# Mutating an antibody Fv against a Bacilli Veg family protein

The target is a Veg family protein from Bacilli: MPTTLSSIKKDLEGRIGSEIMLVAQTGRKRQTERKGILTETYPSVFVVDLDPDENSFERVSYSYSDVLTRTVEIEFIGQAV

The starting Fv, numbered sequentially along each chain (H: heavy, L: light; target residues have no prefix): VH: EVQLQQSGAELVKPGASVKLSCTASGFTYYTYKSHWVKQRPEQGLEWIGRIDTSDGDTKYDPKFQGKATITADTSSNSAYLQLSSLTSEDTAVYYCSRSFTLAILHYWGQGTLVTVSA VL: DIQMTQSPSSLSASLGGKVTITCKASQDVGRFIAWYQHKPGKGPRLLIHYALIFYPGIPSRFSGSGSGRDYSFSISNLEPEDIATYYCLQGISPPTFGGGTKLEIK

Predicted starting complex, target first:
Amino acid sequence: MPTTLSSIKKDLEGRIGSEIMLVAQTGRKRQTERKGILTETYPSVFVVDLDPDENSFERVSYSYSDVLTRTVEIEFIGQAV
Amino acid sequence: EVQLQQSGAELVKPGASVKLSCTASGFTYYTYKSHWVKQRPEQGLEWIGRIDTSDGDTKYDPKFQGKATITADTSSNSAYLQLSSLTSEDTAVYYCSRSFTLAILHYWGQGTLVTVSA
Amino acid sequence: DIQMTQSPSSLSASLGGKVTITCKASQDVGRFIAWYQHKPGKGPRLLIHYALIFYPGIPSRFSGSGSGRDYSFSISNLEPEDIATYYCLQGISPPTFGGGTKLEIK
């Protein structure tokens, strides 16, 4: 498991194009599960294009510190290697 | 190594039904979708439908509503395609495939030929 | 449902050359499109997904591009093993294939 911001960023940079699941804390006793594809990485954030609901194309971003602090947990689904 | 192994060729009479199978090996994911795809001789690929193993939800192309029934048995790592009321238009090779979250068809079977002949 | 119009339906090309295949969607598919190679007697092979991302192990002479409704797929430095039929597939529910492009060698 990556334990630093730079190791989290490096791991995510190597996984662009992967299907990803995100579980984020959204309040007291609440978690939001989101699925999509990791499309981009930037110096401080990464971008996930969410699984399209039948009518919408939503993109979300999270910081690498969100991963480090476990504010968002990530899992790569069906890794192709 | 993931492999999808499909059942053998079928020769069937018009009006009958047939059930094709697709069994995965080396595939350990429990949340996925199983798809079926049709290819008539010298024709293109047609998506038939899929089943989502997380909740059993099925979706079909409107052209196959009433023709195709897709089921899965996750305990045997298998998916099935049943075709009913067979006609000569159902003569084709049928492929199974698997996806995860998105309709990206990562893995494919070798195809099963169904021939409908009087 | 989303219709995918794939062009051309067939191509003839020389070894070492380059070909380009297009798919136009009837509505915006947000890059949720993939390209498959299909040879007789085998299952299709995923080459590119999300319009431009290589599936692992795919040679770099394959490429994809596009956004919105308009997508392209190219093969450079054509080799004999590239003789196949190529399909786009849009990944919005329900998925639909393009009509296919049969690639032949002169």

Every structure and binding outcome here comes from computation rather than experiment.

1. The first variant pairs L:D28T with L:G30F in CDR-L1, where the aspartate rests against F57 and the glycine only grazes it. The pair is predicted to be unfavorable for binding. L:F30 reaches P52 and F57, but L:T28 makes no lasting contact and L:I92 loses F57. The new ring may simply trade one set of contacts for another. The starting design remains the current lead.

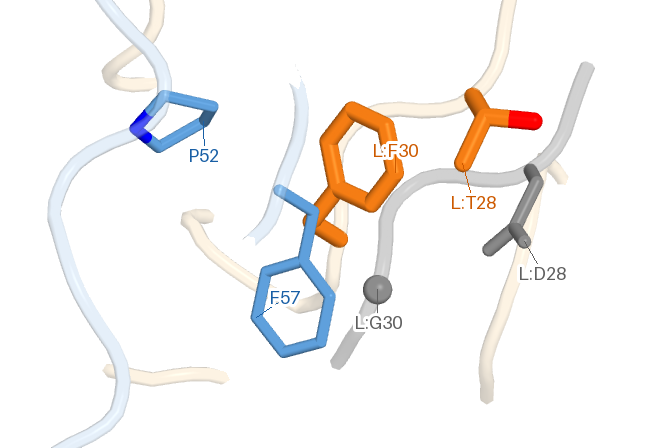
L:G30F and L:D28T near P52 and F57, with old side chains in gray, new ones in orange and target residues in blue. In every panel, a dashed line is a polar contact in that particular model; the text goes by what most predictions agree on, which may be fewer bonds.

2. H:K59H changes a CDR-H2 lysine with no stable target contact, while L:I53L changes a CDR-L2 isoleucine lying against G17. Introduced into the current lead, they produce a predicted loss in binding. The histidine stays off the target and the leucine still meets G17, so the contacts offer no clear explanation.

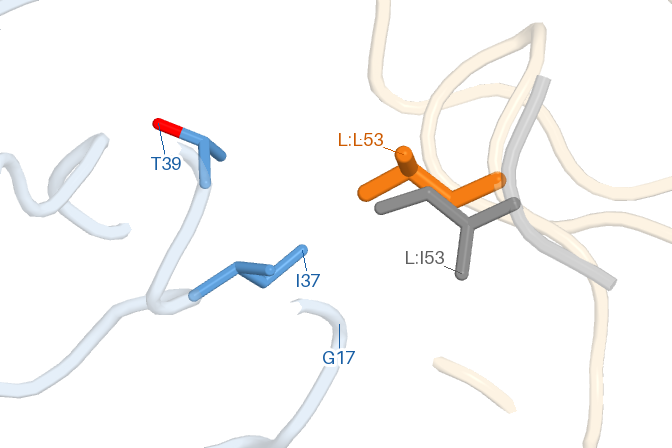
L:I53L with G17, I37 and T39.

3. H:F100I replaces the CDR-H3 ring that sits on I77 and G78. Against the target, it makes for a much worse binder in the model. Isoleucine keeps I77 but loses G78, and nearby H:L102 lets go of E19. Glycine leaves its backbone exposed, and a flat ring probably covers that surface better than a branched side chain.

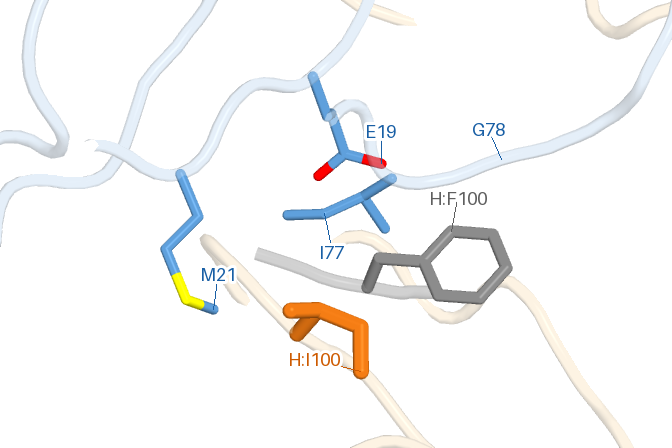
H:F100I with E19, M21, I77 and G78.

4. H:F100L removes the same ring from I77 and G78, this time alongside L:I53W at the G17 contact. The computed effect on binding is strongly detrimental. The tryptophan spreads over I16 and G17, and H:L100 gains a backbone hydrogen bond to K35 but misses G78. That echoes the isoleucine result, although the tryptophan could share the blame.

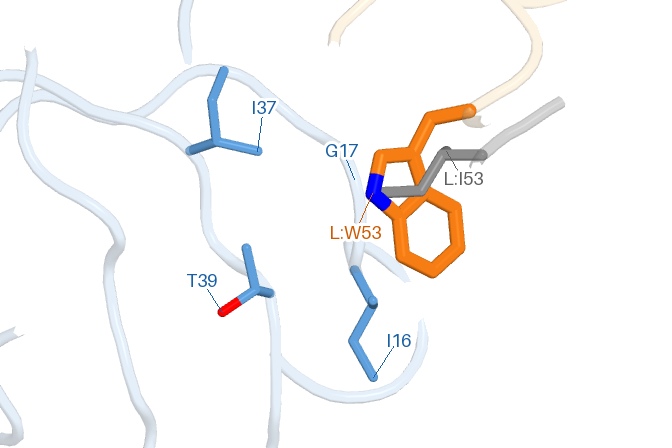
L:I53W with I16, G17, I37 and T39.

5. H:F100Q puts a polar amide in place of the ring on I77 and G78. This variant is predicted to lose a great deal of affinity. Modelling yields no reliable bound arrangement, so new contacts cannot be read off. Glutamine is presumably a poor partner for the nonpolar side chain of I77.

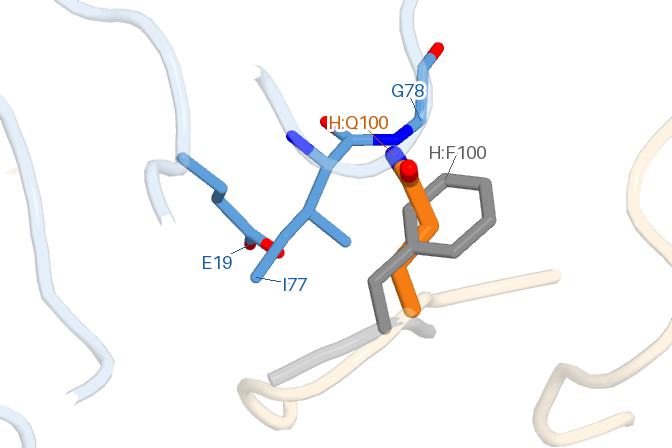
H:F100Q with E19, I77 and G78.

6. L:Y55F takes the hydroxyl off a CDR-L2 tyrosine that just brushes A80. The mutation is predicted to be unfavorable for binding. The phenylalanine has no persistent contact, and over in CDR-H3, H:T101 and H:L102 lose their backbone hydrogen bonds to E19. The effect seems indirect, and its cause is unclear.

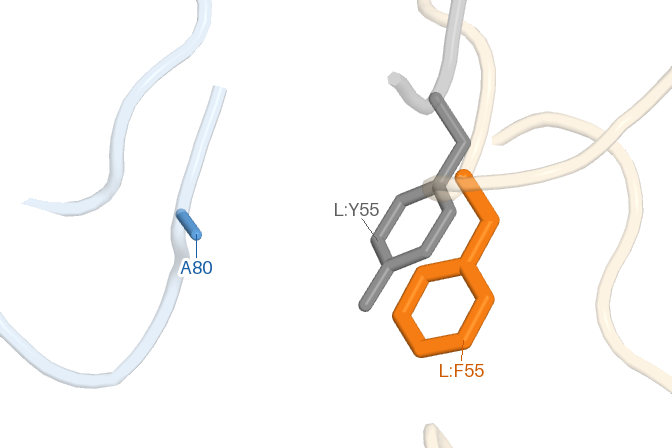
L:Y55F with A80.

7. L:F32L swaps out the CDR-L1 ring that lies against P52 and F57. In the current lead, it produces a large loss in predicted binding. Leucine holds P52 alone, L:I92 slips off that proline, and H:H106 loses its hydrogen bond to E19. Aromatic rings stack well on proline, and leucine is likely too small to fill this site.

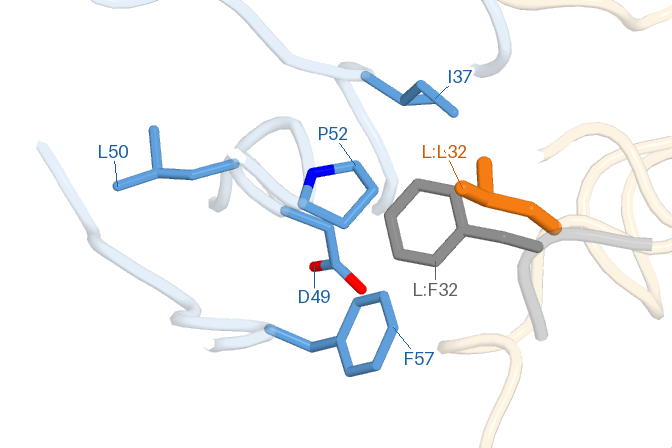
L:F32L with I37, D49, L50, P52 and F57.

8. L:D28Y and L:G30A enlarge the aspartate that leans on F57 and the glycine that skims it. Together they are expected to make a worse binder. Both new side chains contact F57, so the loss has no obvious source. As in variant 1, more nonpolar bulk beside F57 brings no benefit.

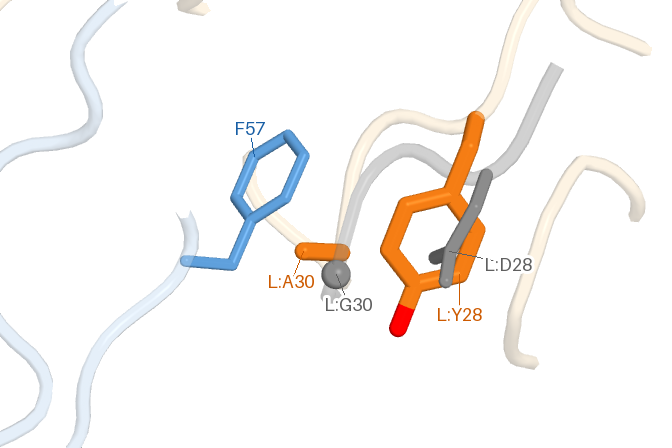
L:D28Y and L:G30A with F57.

9. H:Y29Q replaces a CDR-H1 tyrosine resting on G78, and L:F32Y adds a hydroxyl to the ring on P52 and F57. Their modelled effect on binding is detrimental. L:Y32 keeps both partners and hydrogen bonds to the L50 backbone, while H:Q29 drops away from the target. Losing the heavy-chain ring is a plausible cause, but neither mutation is tested alone.

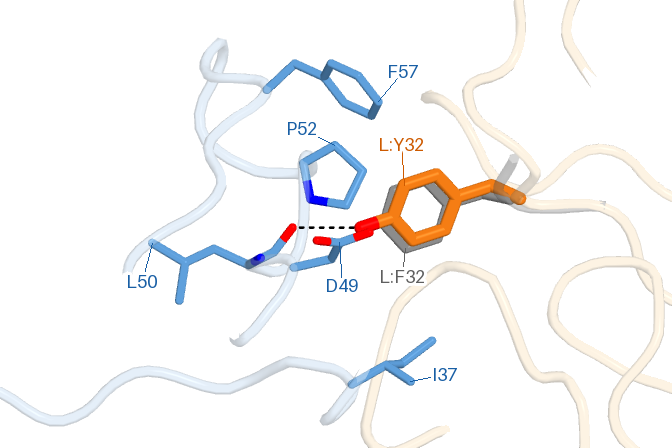
L:F32Y with I37, D49, L50, P52 and F57.

10. L:F32W enlarges the ring on P52 and F57, and L:Y55Q replaces the tyrosine at the fringe of A80. The variant gains predicted affinity and becomes the current lead. Tryptophan retains the old partners and extends to I37, L50 and D51, while the glutamine makes no stable contact. The broader ring is the likelier contributor, though the pairing leaves that unproven.

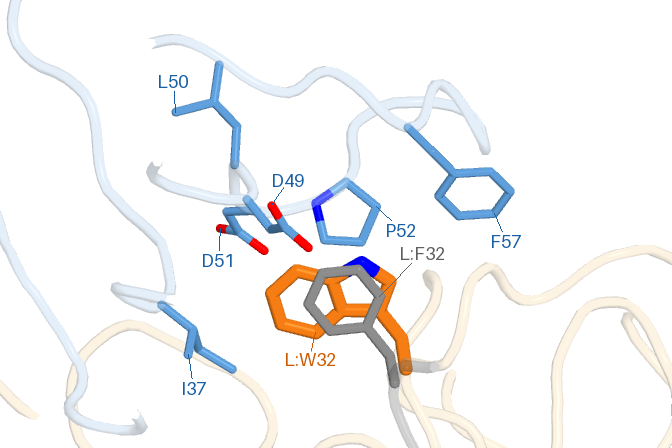
L:F32W with I37, D49, L50, D51, P52 and F57.

11. H:F100Y adds a hydroxyl to the ring now touching E19, I77 and G78, while L:G30R replaces the glycine at the edge of F57. The combination is computed to be favorable for binding, and both mutations join the current lead. The tyrosine keeps the ring's contacts, L:R30 forms salt bridges with D49 and E58, and H:K33 pairs with E54. Matching positive charge to this acidic surface probably helps, even as L:W32 and L:I92 give up F57, but the credit cannot be divided between the mutations.

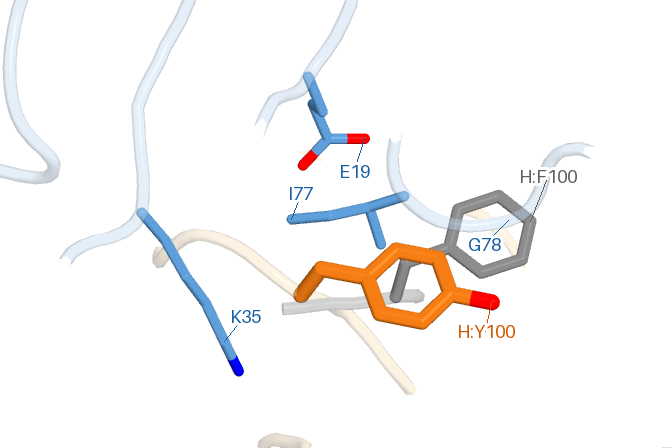
H:F100Y with E19, K35, I77 and G78.

12. H:T101L and H:H106L replace two CDR-H3 residues that hydrogen bond to E19; the threonine also touches K35 and D51. Introduced into the current lead, they produce essentially no net change in predicted binding and are not adopted. H:L101 lies across E19, K35, G36, I37 and D51, while H:L106 contacts G78 instead of E19. Added packing may be offsetting lost hydrogen bonds.

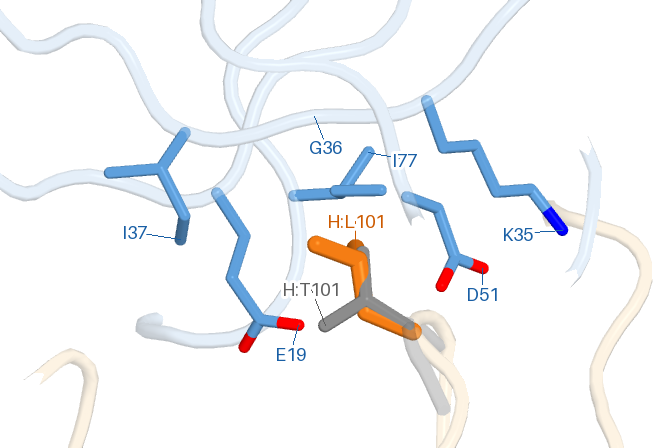
H:T101L with E19, K35, G36, I37, D51 and I77.

13. H:Y100R exchanges the ring on E19, I77 and G78 for a positive charge, and L:G91A adds a methyl in CDR-L3, at the margin of P52. They make for a far worse predicted binder. The alanine remains peripheral. The arginine forms a salt bridge with E19 but abandons I77 and G78, suggesting that a charge pair cannot stand in for the ring.

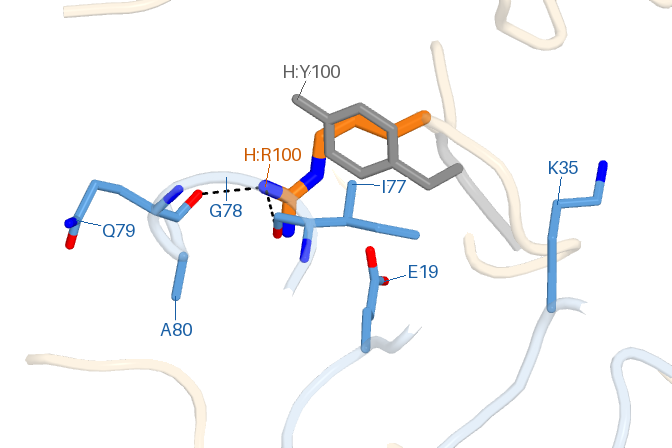
H:Y100R with E19, K35, I77, G78, Q79 and A80.

14. H:T31S trims a CDR-H1 residue with a backbone hydrogen bond to K35. With it comes H:L102D, at a leucine that packs against D53 and has a backbone hydrogen bond to D51. The predicted effect on binding is severely detrimental. Both backbone bonds survive, but H:D102 puts negative charge beside D51, and the salt bridges from H:K33 to E54 and H:R50 to D53 disappear. Repulsion from this acidic loop is the likely problem.

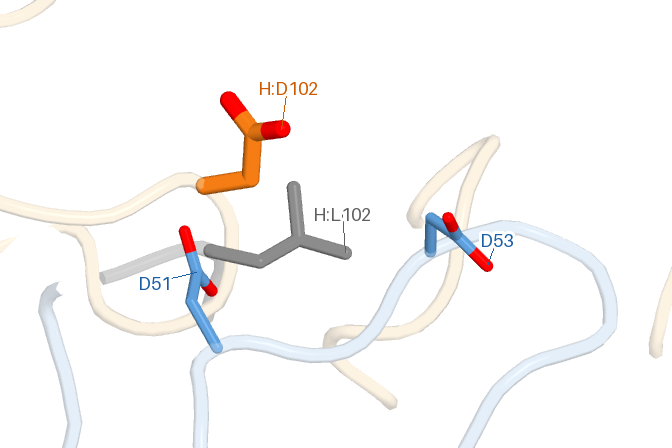
H:L102D with D51 and D53.

15. H:Y100V shrinks the ring on E19, I77 and G78, while H:T101H replaces the threonine that bonds to E19 and touches K35 and D51. In the model, this variant loses affinity sharply. The antibody shifts on the target: valine hardly reaches E19, histidine meets K35 and I77, and H:K33 loses its salt bridges to D51 and E54. The result again fits a need for an aromatic residue at H:100, though the histidine may contribute.

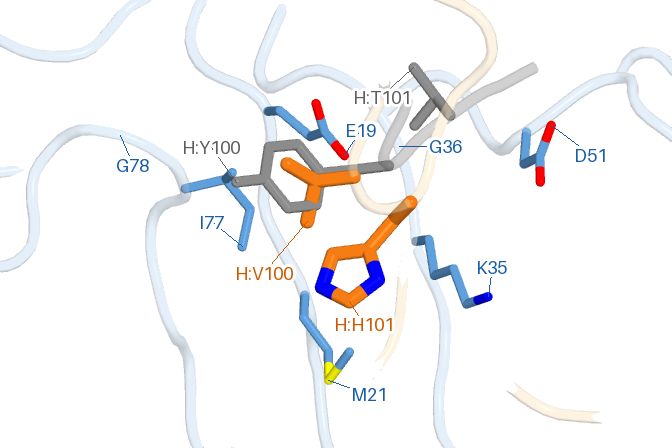
H:T101H and H:Y100V with E19, K35, G36, D51, I77 and G78.

16. H:T101L now appears alone, replacing the threonine that bonds to E19 and rests on K35 and D51. It is predicted to be favorable for binding and enters the current lead. Leucine adds G36 and I37 to those neighbors, and H:Y29 and H:Y30 gain contacts with E75 and E33, although H:Y100 loses E19 and G78. Wider nonpolar coverage seems to outweigh the threonine's hydrogen bonds. The comparison with variant 12 implies that H:H106L cancels this benefit, probably by giving up its bond to E19.

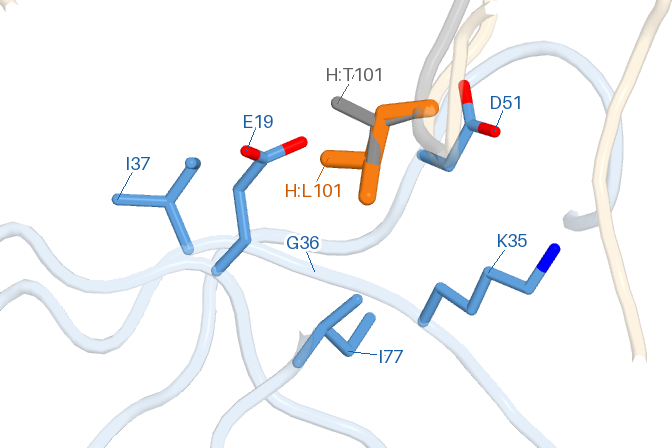
H:T101L with E19, K35, G36, I37, D51 and I77.

17. H:K33Y removes a CDR-H1 lysine that sits near K35 and forms salt bridges with D51, D53 and E54. H:L101S shortens the leucine spanning E19, K35, G36, I37 and D51. Placed in the current lead, they produce a large computed loss in binding. The binding position shifts, the tyrosine finds no lasting partner, and the serine only skims E19 and D51. Lost charge pairing and lost packing could each be responsible.

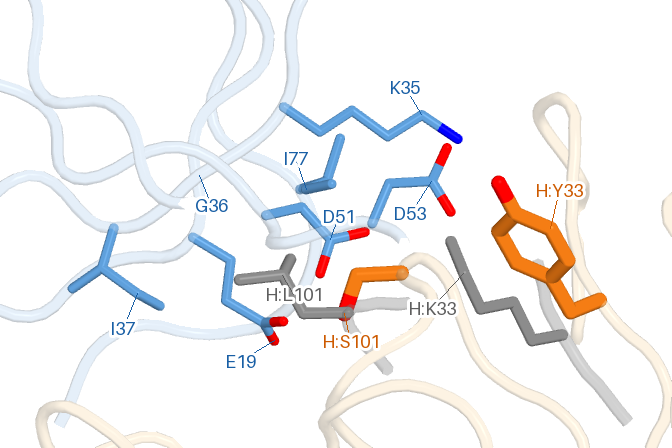
H:L101S and H:K33Y with E19, K35, G36, I37, D51 and D53.

18. H:L102R changes the leucine that packs against D53 and bonds through its backbone to D51, while H:H106Q changes the histidine bonded to E19. The pair is expected to make a worse binder and is not kept. Arginine preserves the leucine's contacts and adds a salt bridge to D53, but glutamine scarcely meets E19. Consistent with variant 12, losing the histidine may cost more than the new charge pair returns.

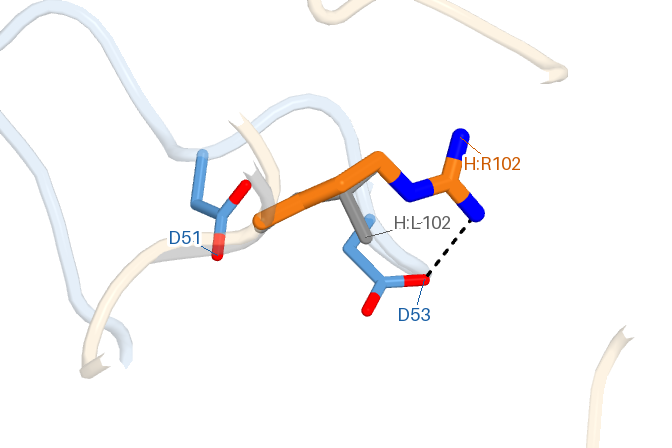
H:L102R with D51 and D53.

The best design is variant 16, which carries H:F100Y, H:T101L, L:G30R, L:F32W and L:Y55Q. It is predicted to bind far better than the starting Fv, with a confidently modelled interface.

Its sequence: VH: EVQLQQSGAELVKPGASVKLSCTASGFTYYTYKSHWVKQRPEQGLEWIGRIDTSDGDTKYDPKFQGKATITADTSSNSAYLQLSSLTSEDTAVYYCSRSYLLAILHYWGQGTLVTVSA VL: DIQMTQSPSSLSASLGGKVTITCKASQDVRRWIAWYQHKPGKGPRLLIHYALIFQPGIPSRFSGSGSGRDYSFSISNLEPEDIATYYCLQGISPPTFGGGTKLEIK

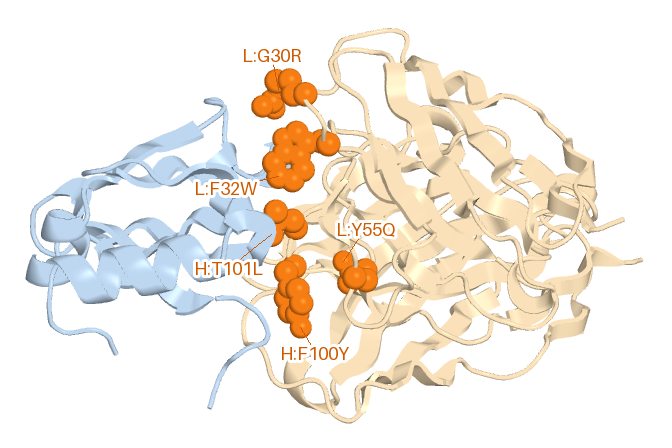
The final complex, with the target in pale blue, the binder in pale orange and side chains that differ from the start as orange spheres.

The predictions favor a binder that combines broad hydrophobic contacts with positive charge. They point to an aromatic ring at H:100 against I77, leucine at H:101 across K35, G36 and I37, and a large ring at L:32 over I37, L50 and P52. Around these, H:Y29 and H:Y30 hydrogen bond to E75 and E33, L:Y50 bonds to D49, and histidine appears worth keeping at H:106 for E19. H:K33, H:R50 and H:K59 complement the acidic stretch of D51, D53 and E54, while L:R30 pairs with E58.

The predictions argue against nonaromatic residues at H:100 and leucine at L:32. Less firmly, because the evidence comes from paired mutations, they disfavor negative charge at H:102, extra nonpolar bulk beside F57, and new salt bridges gained at the expense of the I77 or E19 contacts.